Client: The target is a glutaredoxin from Myxococcota: MSAKVEVYKTPYCGFCVRAVSLLRSKGVPFDEIDVSQDDATRHWLVETTGQRTVPQIFINGKPVGGFTELNALDRSGRLDGLLAEPEAL

The starting antibody Fv, numbered sequentially along each chain, is: VH: EVQLVESGGGLVQPGGSLRLSCAASGFTSSSYEMNWVRQAPGKGLEWVSWILASSGVPYYADSVKGRFTISRDNAKNSLSLQMNSLRDEDTAVYYCARDDIKFGDLAMDVWGQGTTVTVSS VL: DIQMTQSPSSVSASVGDRVTITCRASQGIDDYLAWYQQKPGKAPKFLIYAASKLASGVPSRFSGSGSGTDFTLTISSLQPEDFATYYCLQYHSSSSTFGGGTKVEIK

Computed backbone of the complex, before any changes:
């Protein structure tokens, strides 16, 4: 089993497209969650992460940030390991 | 045409209250996240508050929490800022500003002309 | 809150000069940085969003660059209408913050 990956996004967001493209290149399953008309989820994101922008990426329930943070994890060689670890029980 | 017009500024004593209004035209304000930004005389810009679209959940700068209340009136297509317990340092021009409608693209693209608040004995 | 340190606080320049203004965030903000121009007695004018994207109607002599913590606004050839104060804004966190401003003055 691989990590549970969630991407909070809008359809109009260029960095969201880049984040999705990076994750697709890894061949792992992930959920895309459109928040463009979902104020409750947008409020929850702000309260959880302190950030109001998308994408917001969660790996095994932990926020890793947006595309820049996801890409930095990949360039440092840490992302593959994070994606291989299943969500804890 | 898209336009924001602030009103309700004036002279008030320390500890007093004032209510600012911002009338929106040319767009439906409840579809946008809206802001208040202020500028003290001779100083830079300071963000004060924003309010989520439709749901109306507010956020505040630490300097105004507990004293200021942002709200919207969808029937009037307007934004309000209720200011209580005013202090000398609240003296500023107050602007309302519209964010882009995209989540996370919250650059303030449309601004009003501002309304002046003076807090003085 | 994310602190935005803007430099220089002022610059004296002539028409035709290249002007560079910098803004540094106290923590990473990806590219969620905007630039505004303000003339005395006027509301700020929206110039740039997403660090590098020009707002509608902004002349191409304005450009922005940077990501993460270090950002730059460049005016490639200063025009008489460009004498103003410029502000950066981070809009990444739930509490937006402006830089302190850079006044561009005629030499």
């Amino acid at each position: 089993m691989s990590a549970k990956v969630e991407v909070y996004k809008t359809p109009y967001c260029g960095f969201c497209v880049r984040a999705v493209s990076l994750l697709r290149s890894k061949g792992v399953p992930f959920d895309e969650i459109d928040v463009s008309q979902d104020d409750a989820t947008r409020h929850w994101l702000v309260e959880t992460t302190g950030q109001r922008t998308v994408p917001q990426i969660f790996i095994n329930g932990k926020p890793v940030g947006g595309f820049t943070e996801l890409n930095a994890l990949d360039r440092s060689g840490r992302l593959d390991g994070l994606l291989a670890e299943p969500e804890a029980l | 045409e898209v336009q924001l017009v602030e009103s309700g500024g004036g002279l008030v004593q320390p500890g007093g209250s004032l209510r600012l209004s911002c009338a929106a035209s040319g767009f439906t304000s409840s579809s946008y996240e809206m802001n208040w930004v202020r500028q003290a005389p001779g100083k830079g810009l300071e963000w004060v508050s924003w309010i989520l679209a439709s749901s109306g959940v507010p956020y505040y700068a630490d300097s105004v929490k507990g004293r200021f209340t942002i709200s919207r009136d969808n029937a009037k297509n307007s934004l309000s800022l209720q200011m209580n317990s005013l202090r000398d340092e609240d003296t500023a021009v107050y602007y309302c500003a519209r964010d882009d409608i995209k989540f996370g693209d919250l650059a303030m693209d449309v601004w009003g002309q501002g309304t002046t608040v003076t807090v003085s004995s | 809150d994310i602190q935005m340190t803007q430099s220089p606080s002022s610059v004296s320049a002539s028409v035709g000069d290249r002007v560079t203004i910098t803004c540094r965030a106290s923590q990473g903000i990806d590219d969620y940085l905007a630039w505004y121009q303000q003339k005395p007695g006027k509301a700020p004018k929206f110039l740039i969003y997403a660090a590098s994207k020009l707002a509608s109607g902004v002349p191409s002599r304005f450009s922005g660059s940077g990501s993460g913590t270090d950002f730059t606004l460049t005016i490639s050839s200063l025009q008489p209408e460009d004498f103003a104060t410029y502000y950066c804004l981070q809009y990444h966190s739930s509490s937006s913050t402006f830089g302190g401003g850079t006044k561009v003055e005629i030499k």

Consultant: All structures and binding outcomes here are computational predictions, not measurements.

Client: What does VH W50D + VL S96W do?

Consultant: VH W50 rests against target R52, which VL S96 only grazes. The pair is computed to be unfavorable. The mutant has no reliable pose, and neither replacement can be blamed alone.

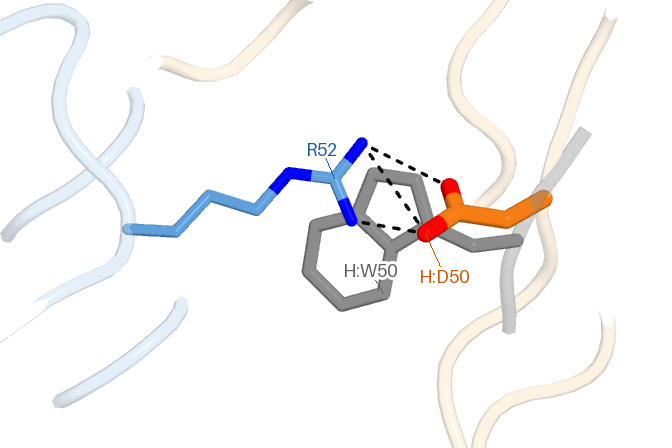
VH W50D beside target R52, with the old side chain gray, the new one orange and the target's residues blue. Here and below, any dashes link polar atoms that lie close in one sampled model; only those that persist from model to model count as bonds in the text.

Client: And VH Y59S + VL H92T?

Consultant: VH Y59 hydrogen-bonds to target H43 and lies against V46, while VL H92 bonds to target Q51, T53 and the R52 backbone. The predicted effect is strongly negative. The new contacts are uncertain, but shortening both side chains may remove several interactions at once.

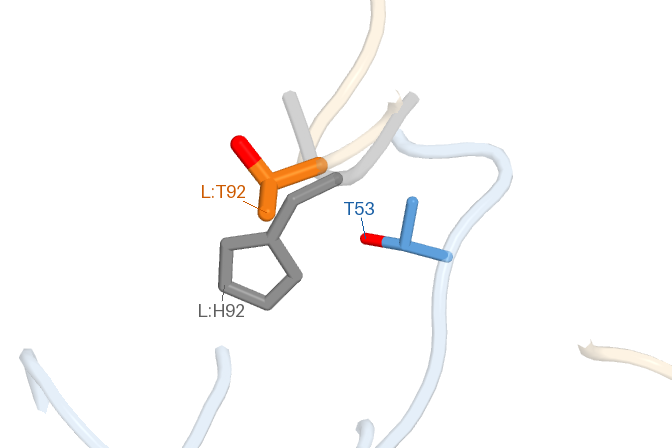
VL H92T near target T53, with the old binder overlaid on the new pose.

Client: What about VL D30Y + VL H92S?

Consultant: VL D30 touches target F15, hydrogen-bonds to T68 and sits near the similarly charged E69; VL H92 holds target Q51 through T53. The calculation disfavors this mutant. It gives no dependable structure, though losing the histidine's bonds could contribute.

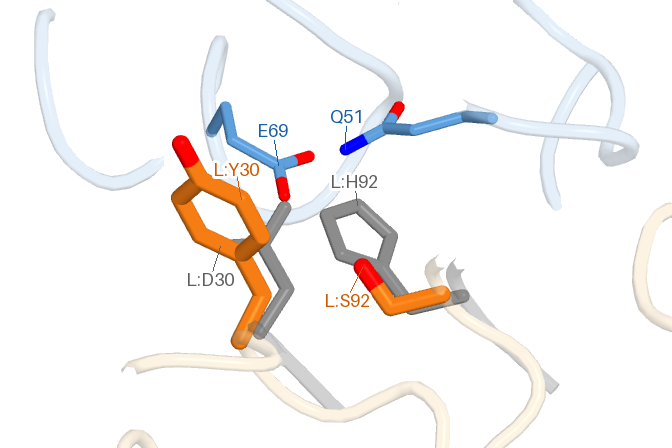
VL D30Y + VL H92S near target Q51 and E69, with the old binder overlaid on the new pose.

Client: How does VH F103D fare?

Consultant: This CDR-H3 phenylalanine lies against target R42, R52 and T53. The predicted effect is about neutral. Aspartate merely brushes target T10 and C13, and VH S54 loses its bond to target D39. The contacts don't explain why so little changes.

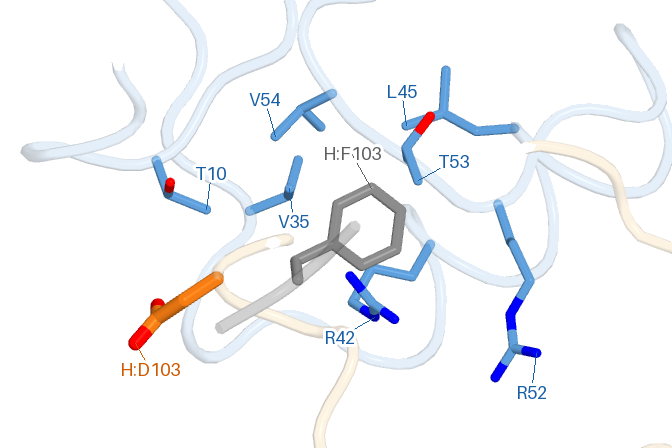
VH F103D with target T10, R42, R52 and T53.

Client: What happens with VL D30S?

Consultant: This replaces the CDR-L1 aspartate beside target F15, T68 and E69. It is computed to be favorable and becomes the current lead. Serine keeps the bond to target T68, and VL Y32 now meets target F15. Relief of repulsion from target E69 is the likely benefit.

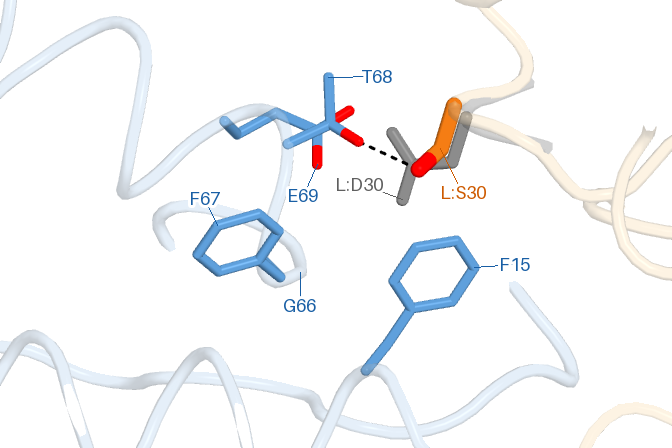
VL D30S among target F15, T68 and E69.

Client: And VL S30L?

Consultant: The serine hydrogen-bonds to target T68. Against the current lead, leucine has a negative predicted effect. Its placement is uncertain, but a bulky side chain unable to hydrogen-bond may suit this polar spot poorly.

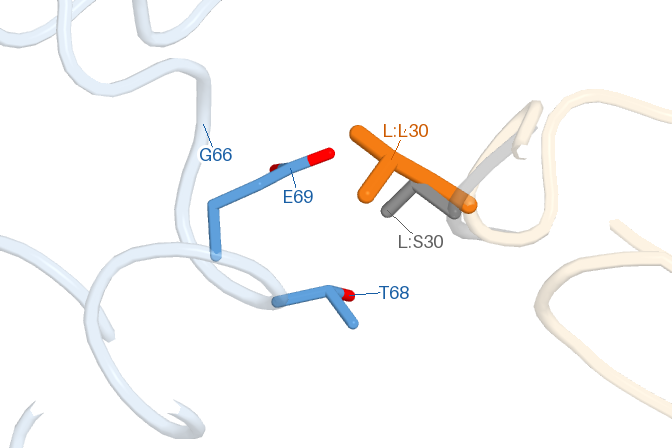
VL S30L beside target T68 and E69.

Client: What about VH F103I + VL S93T?

Consultant: In the current lead, VH F103 only skims target T10, Y12 and S36, as VL S93 does target G50 through R52. The calculation shows little change, so neither is kept. Isoleucine makes a backbone bond with target C13, and threonine stays peripheral. VH L52 gains contact with target R42 while VH Y59 loses a bond to target E47, perhaps an even trade.

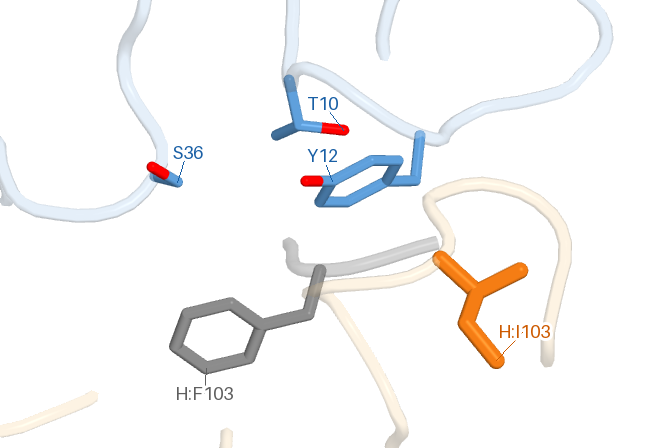
VH F103I near target T10, Y12 and S36.

Client: How does VH W50E compare?

Consultant: The CDR-H2 tryptophan lies against target V46 and R52. Glutamate is strongly disfavored by the calculation. No trustworthy pose emerges, but an opposite charge near the arginine apparently cannot substitute for the broad ring.

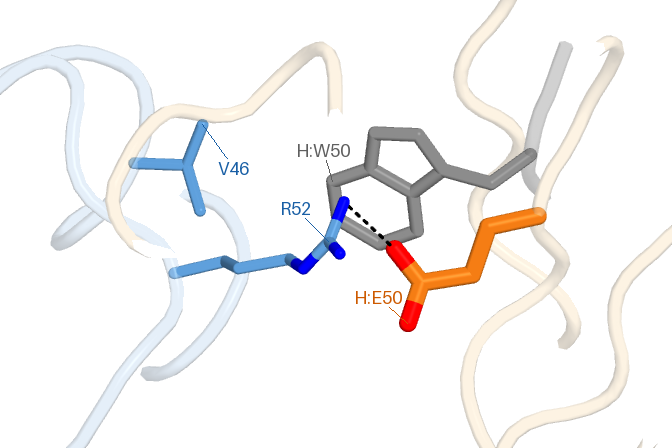
VH W50E with target V46 and R52.

Client: And VH F103M + VH D105W?

Consultant: Both make glancing contacts, VH F103 around target Y12 and VH D105 along target C13 through F15. The pair is computed to be roughly neutral and is not kept. Both new side chains settle against target Y12, which seems to add little.

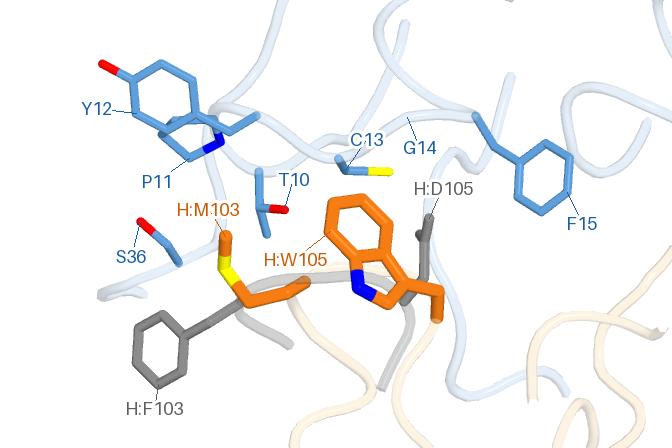
VH F103M + VH D105W around target Y12, C13 and F15.

Client: What does VH E33K do?

Consultant: This CDR-H1 glutamate forms salt bridges with target R42 and R52. The replacement is computed to be highly unfavorable. The pose is unresolved, but lysine would plausibly repel both arginines.

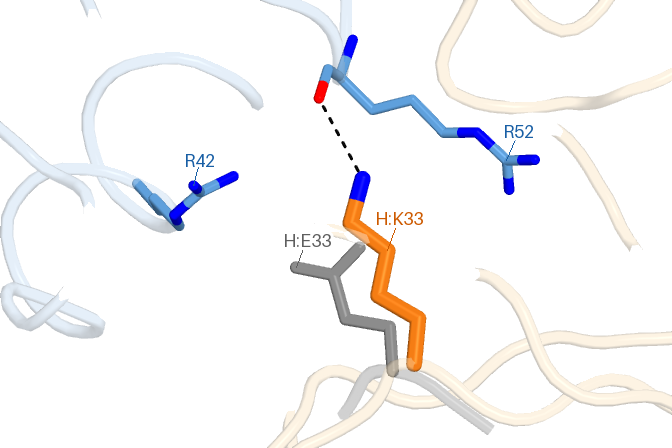
VH E33K beside target R42 and R52.

Client: What about VH F103D + VL S96L?

Consultant: VH F103 skims target T10, Y12 and S36, and VL S96 hardly reaches target R52. The predicted effect is positive, and both join the current lead. Leucine now presses on target R52, while aspartate stays peripheral. VH L52 meets target R42, and VH Y59 loses its bond to target E47. Leucine probably supplies the gain, since VH F103D alone is neutral, though in a different background.

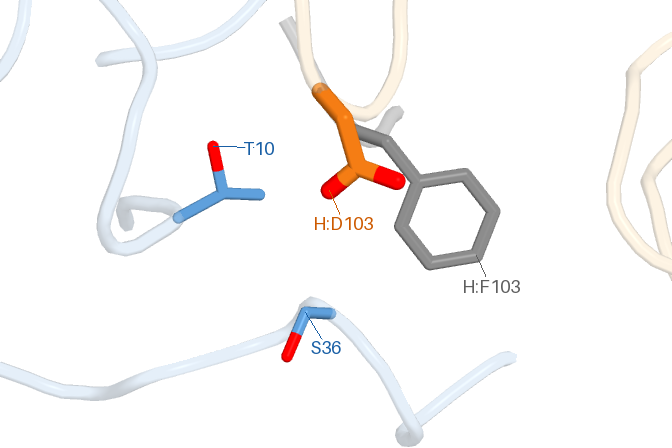
VH F103D near target T10 and S36.

Client: How does VH E33F fare?

Consultant: The glutamate now bridges only to target R42. Phenylalanine is favored by the calculation and carried forward. Its ring lies against that arginine, and the VH A53 and S54 backbones gain bonds to target D39, although VH K102 loses its packing there on target R42. Aromatic rings can pair well with arginine, which may explain why phenylalanine suits a position where lysine does not.

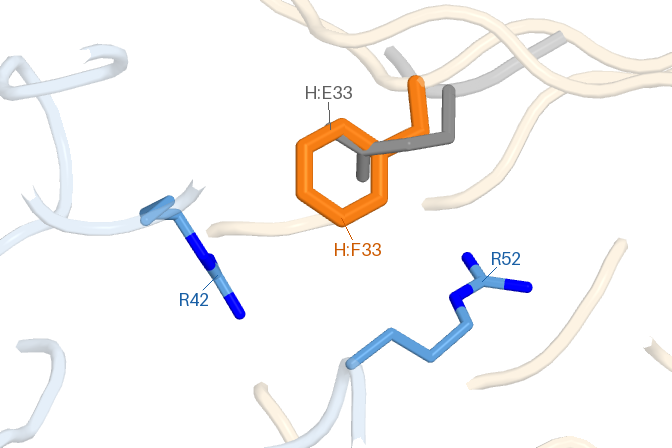
VH E33F beside target R42 and R52.

Client: And VH D105V?

Consultant: In the current lead, this aspartate hydrogen-bonds to the target G14 backbone. Valine is computed to be unfavorable. It makes no lasting contact, and new interactions from VH L106 to target R52 and T53 apparently fail to compensate.

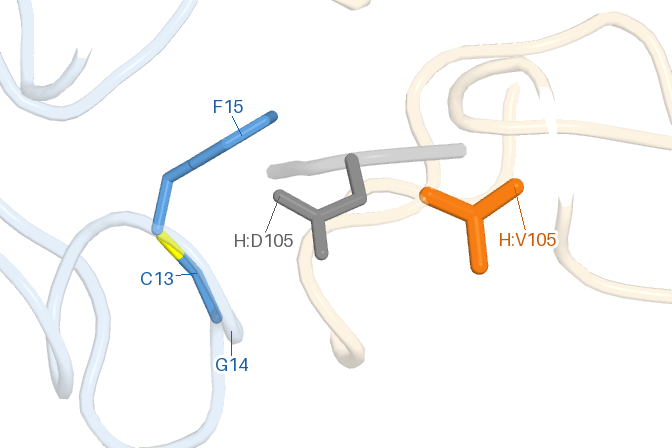
VH D105V near target C13, G14 and F15.

Client: What happens with VL S94R?

Consultant: This CDR-L3 serine bonds backbone to backbone with target G50. The calculation favors arginine, which enters the current lead. It keeps that bond, lies along target V46 and forms a salt bridge with target E47, so both its length and its charge probably help.

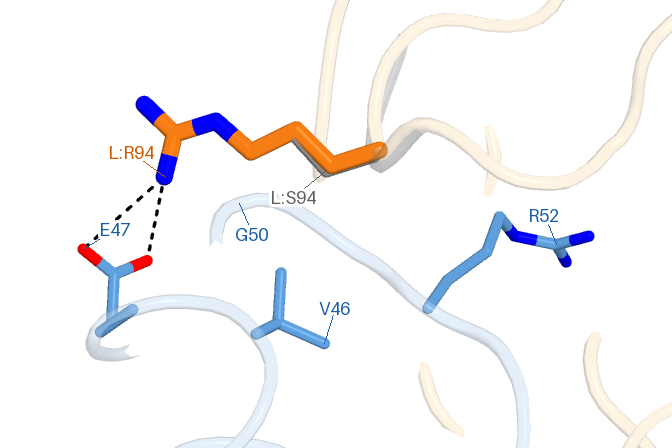
VL S94R with target V46, E47 and G50.

Client: What about VL Y91D?

Consultant: The tyrosine's backbone hydrogen-bonds to target R52. The predicted effect is sharply negative. That bond survives, but VH Y59, I101 and K102 lose interactions with target H43, T53 and S36 respectively, while VH L52 and L106 gain contacts with the target's arginines. The ring may support the surrounding loops.

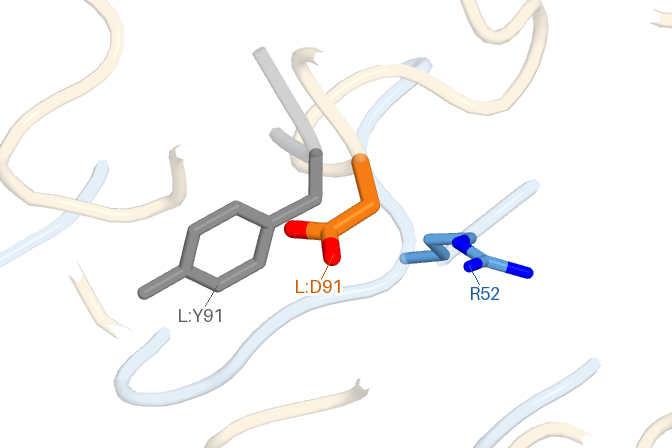
VL Y91D beside target R52.

Client: How does VH A53K compare?

Consultant: This CDR-H2 alanine bonds through its backbone to target D39. The mutant is disfavored by the calculation. Lysine keeps that bond and reaches the target S36 backbone, but VH K102 loses its bonds to target S36 and R42, and VH I101 leaves target T53. The lysine may displace CDR-H3.

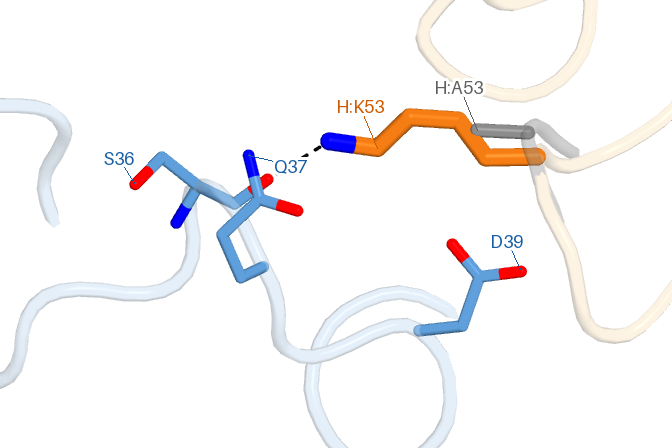
VH A53K near target S36, Q37 and D39.

Client: And VH G56M + VH Y59W?

Consultant: VH G56 grazes target D39, while VH Y59 bonds to target H43 and E47 and touches V46. Together the replacements are computed to be unfavorable. Methionine finds no steady partner, and tryptophan covers target H43 and V46 without tyrosine's hydrogen bonds. That loss may matter, but contacts also shift elsewhere and neither replacement is isolated.

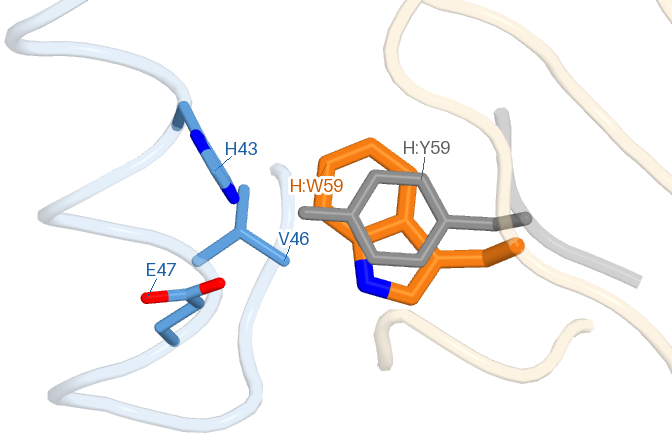
VH Y59W with target H43, V46 and E47.

Client: What does VH K102A do?

Consultant: The lysine bonds to the target S36 backbone and, through its own backbone, to target R42. The predicted effect is negligible, so the current lead stands. Alanine keeps the latter bond, and new bonds from VH I101 to target R42 and VH D103 to target S36 may cover the loss.

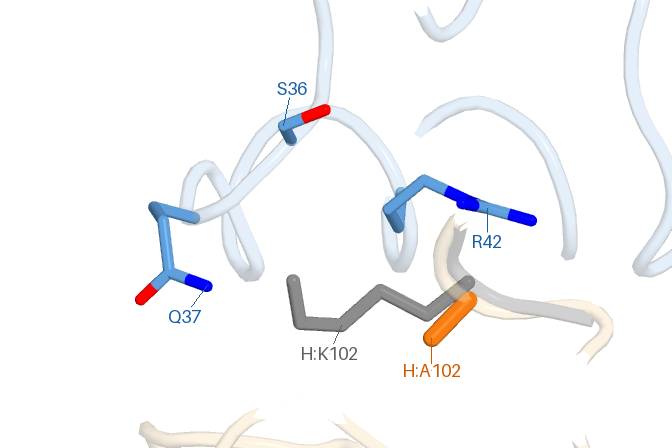
VH K102A near target S36, Q37 and R42.

Client: Which design ranks highest overall?

Consultant: The one carrying VH E33F + VH F103D + VL D30S + VL S94R + VL S96L. It is strongly favored over the start by the calculation, with a confidently modelled interface: VH: EVQLVESGGGLVQPGGSLRLSCAASGFTSSSYFMNWVRQAPGKGLEWVSWILASSGVPYYADSVKGRFTISRDNAKNSLSLQMNSLRDEDTAVYYCARDDIKDGDLAMDVWGQGTTVTVSS VL: DIQMTQSPSSVSASVGDRVTITCRASQGISDYLAWYQQKPGKAPKFLIYAASKLASGVPSRFSGSGSGTDFTLTISSLQPEDFATYYCLQYHSRSLTFGGGTKVEIK

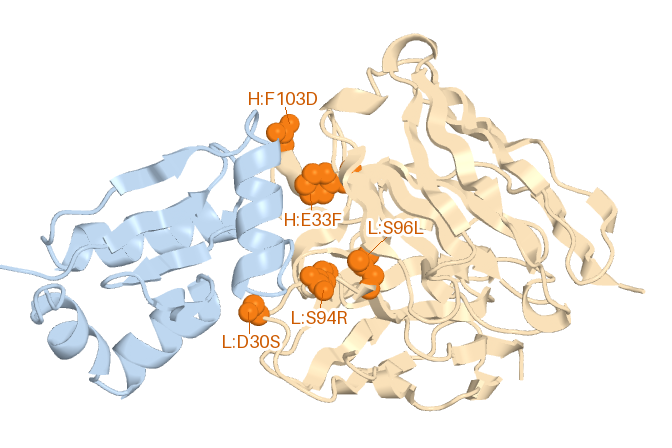
The whole final complex, with the target pale blue, the binder pale orange and side chains that differ from the start as orange spheres.

Client: So what does this target want from a binder?

Consultant: The predictions favor aromatic or hydrophobic side chains around its arginines: VH F33 on target R42, and VH W50 and VL L96 on target R52, with VH D99 supplying a salt bridge. They also favor a long, positive VL R94 at target V46 and E47, and a small, uncharged, polar VL S30 near target E69.

The preferred design keeps hydrogen bonds from VH Y59 to target H43 and E47, VL H92 to target Q51 and T53, and CDR-H2 to target D39. It also retains VL Y91 and VH D105, whereas VH 102 and 103 tolerate change. The predictions argue against lysine at VH 33 or 53, and against trading the rings of VH W50 or VL Y91 for acids, even with an arginine nearby.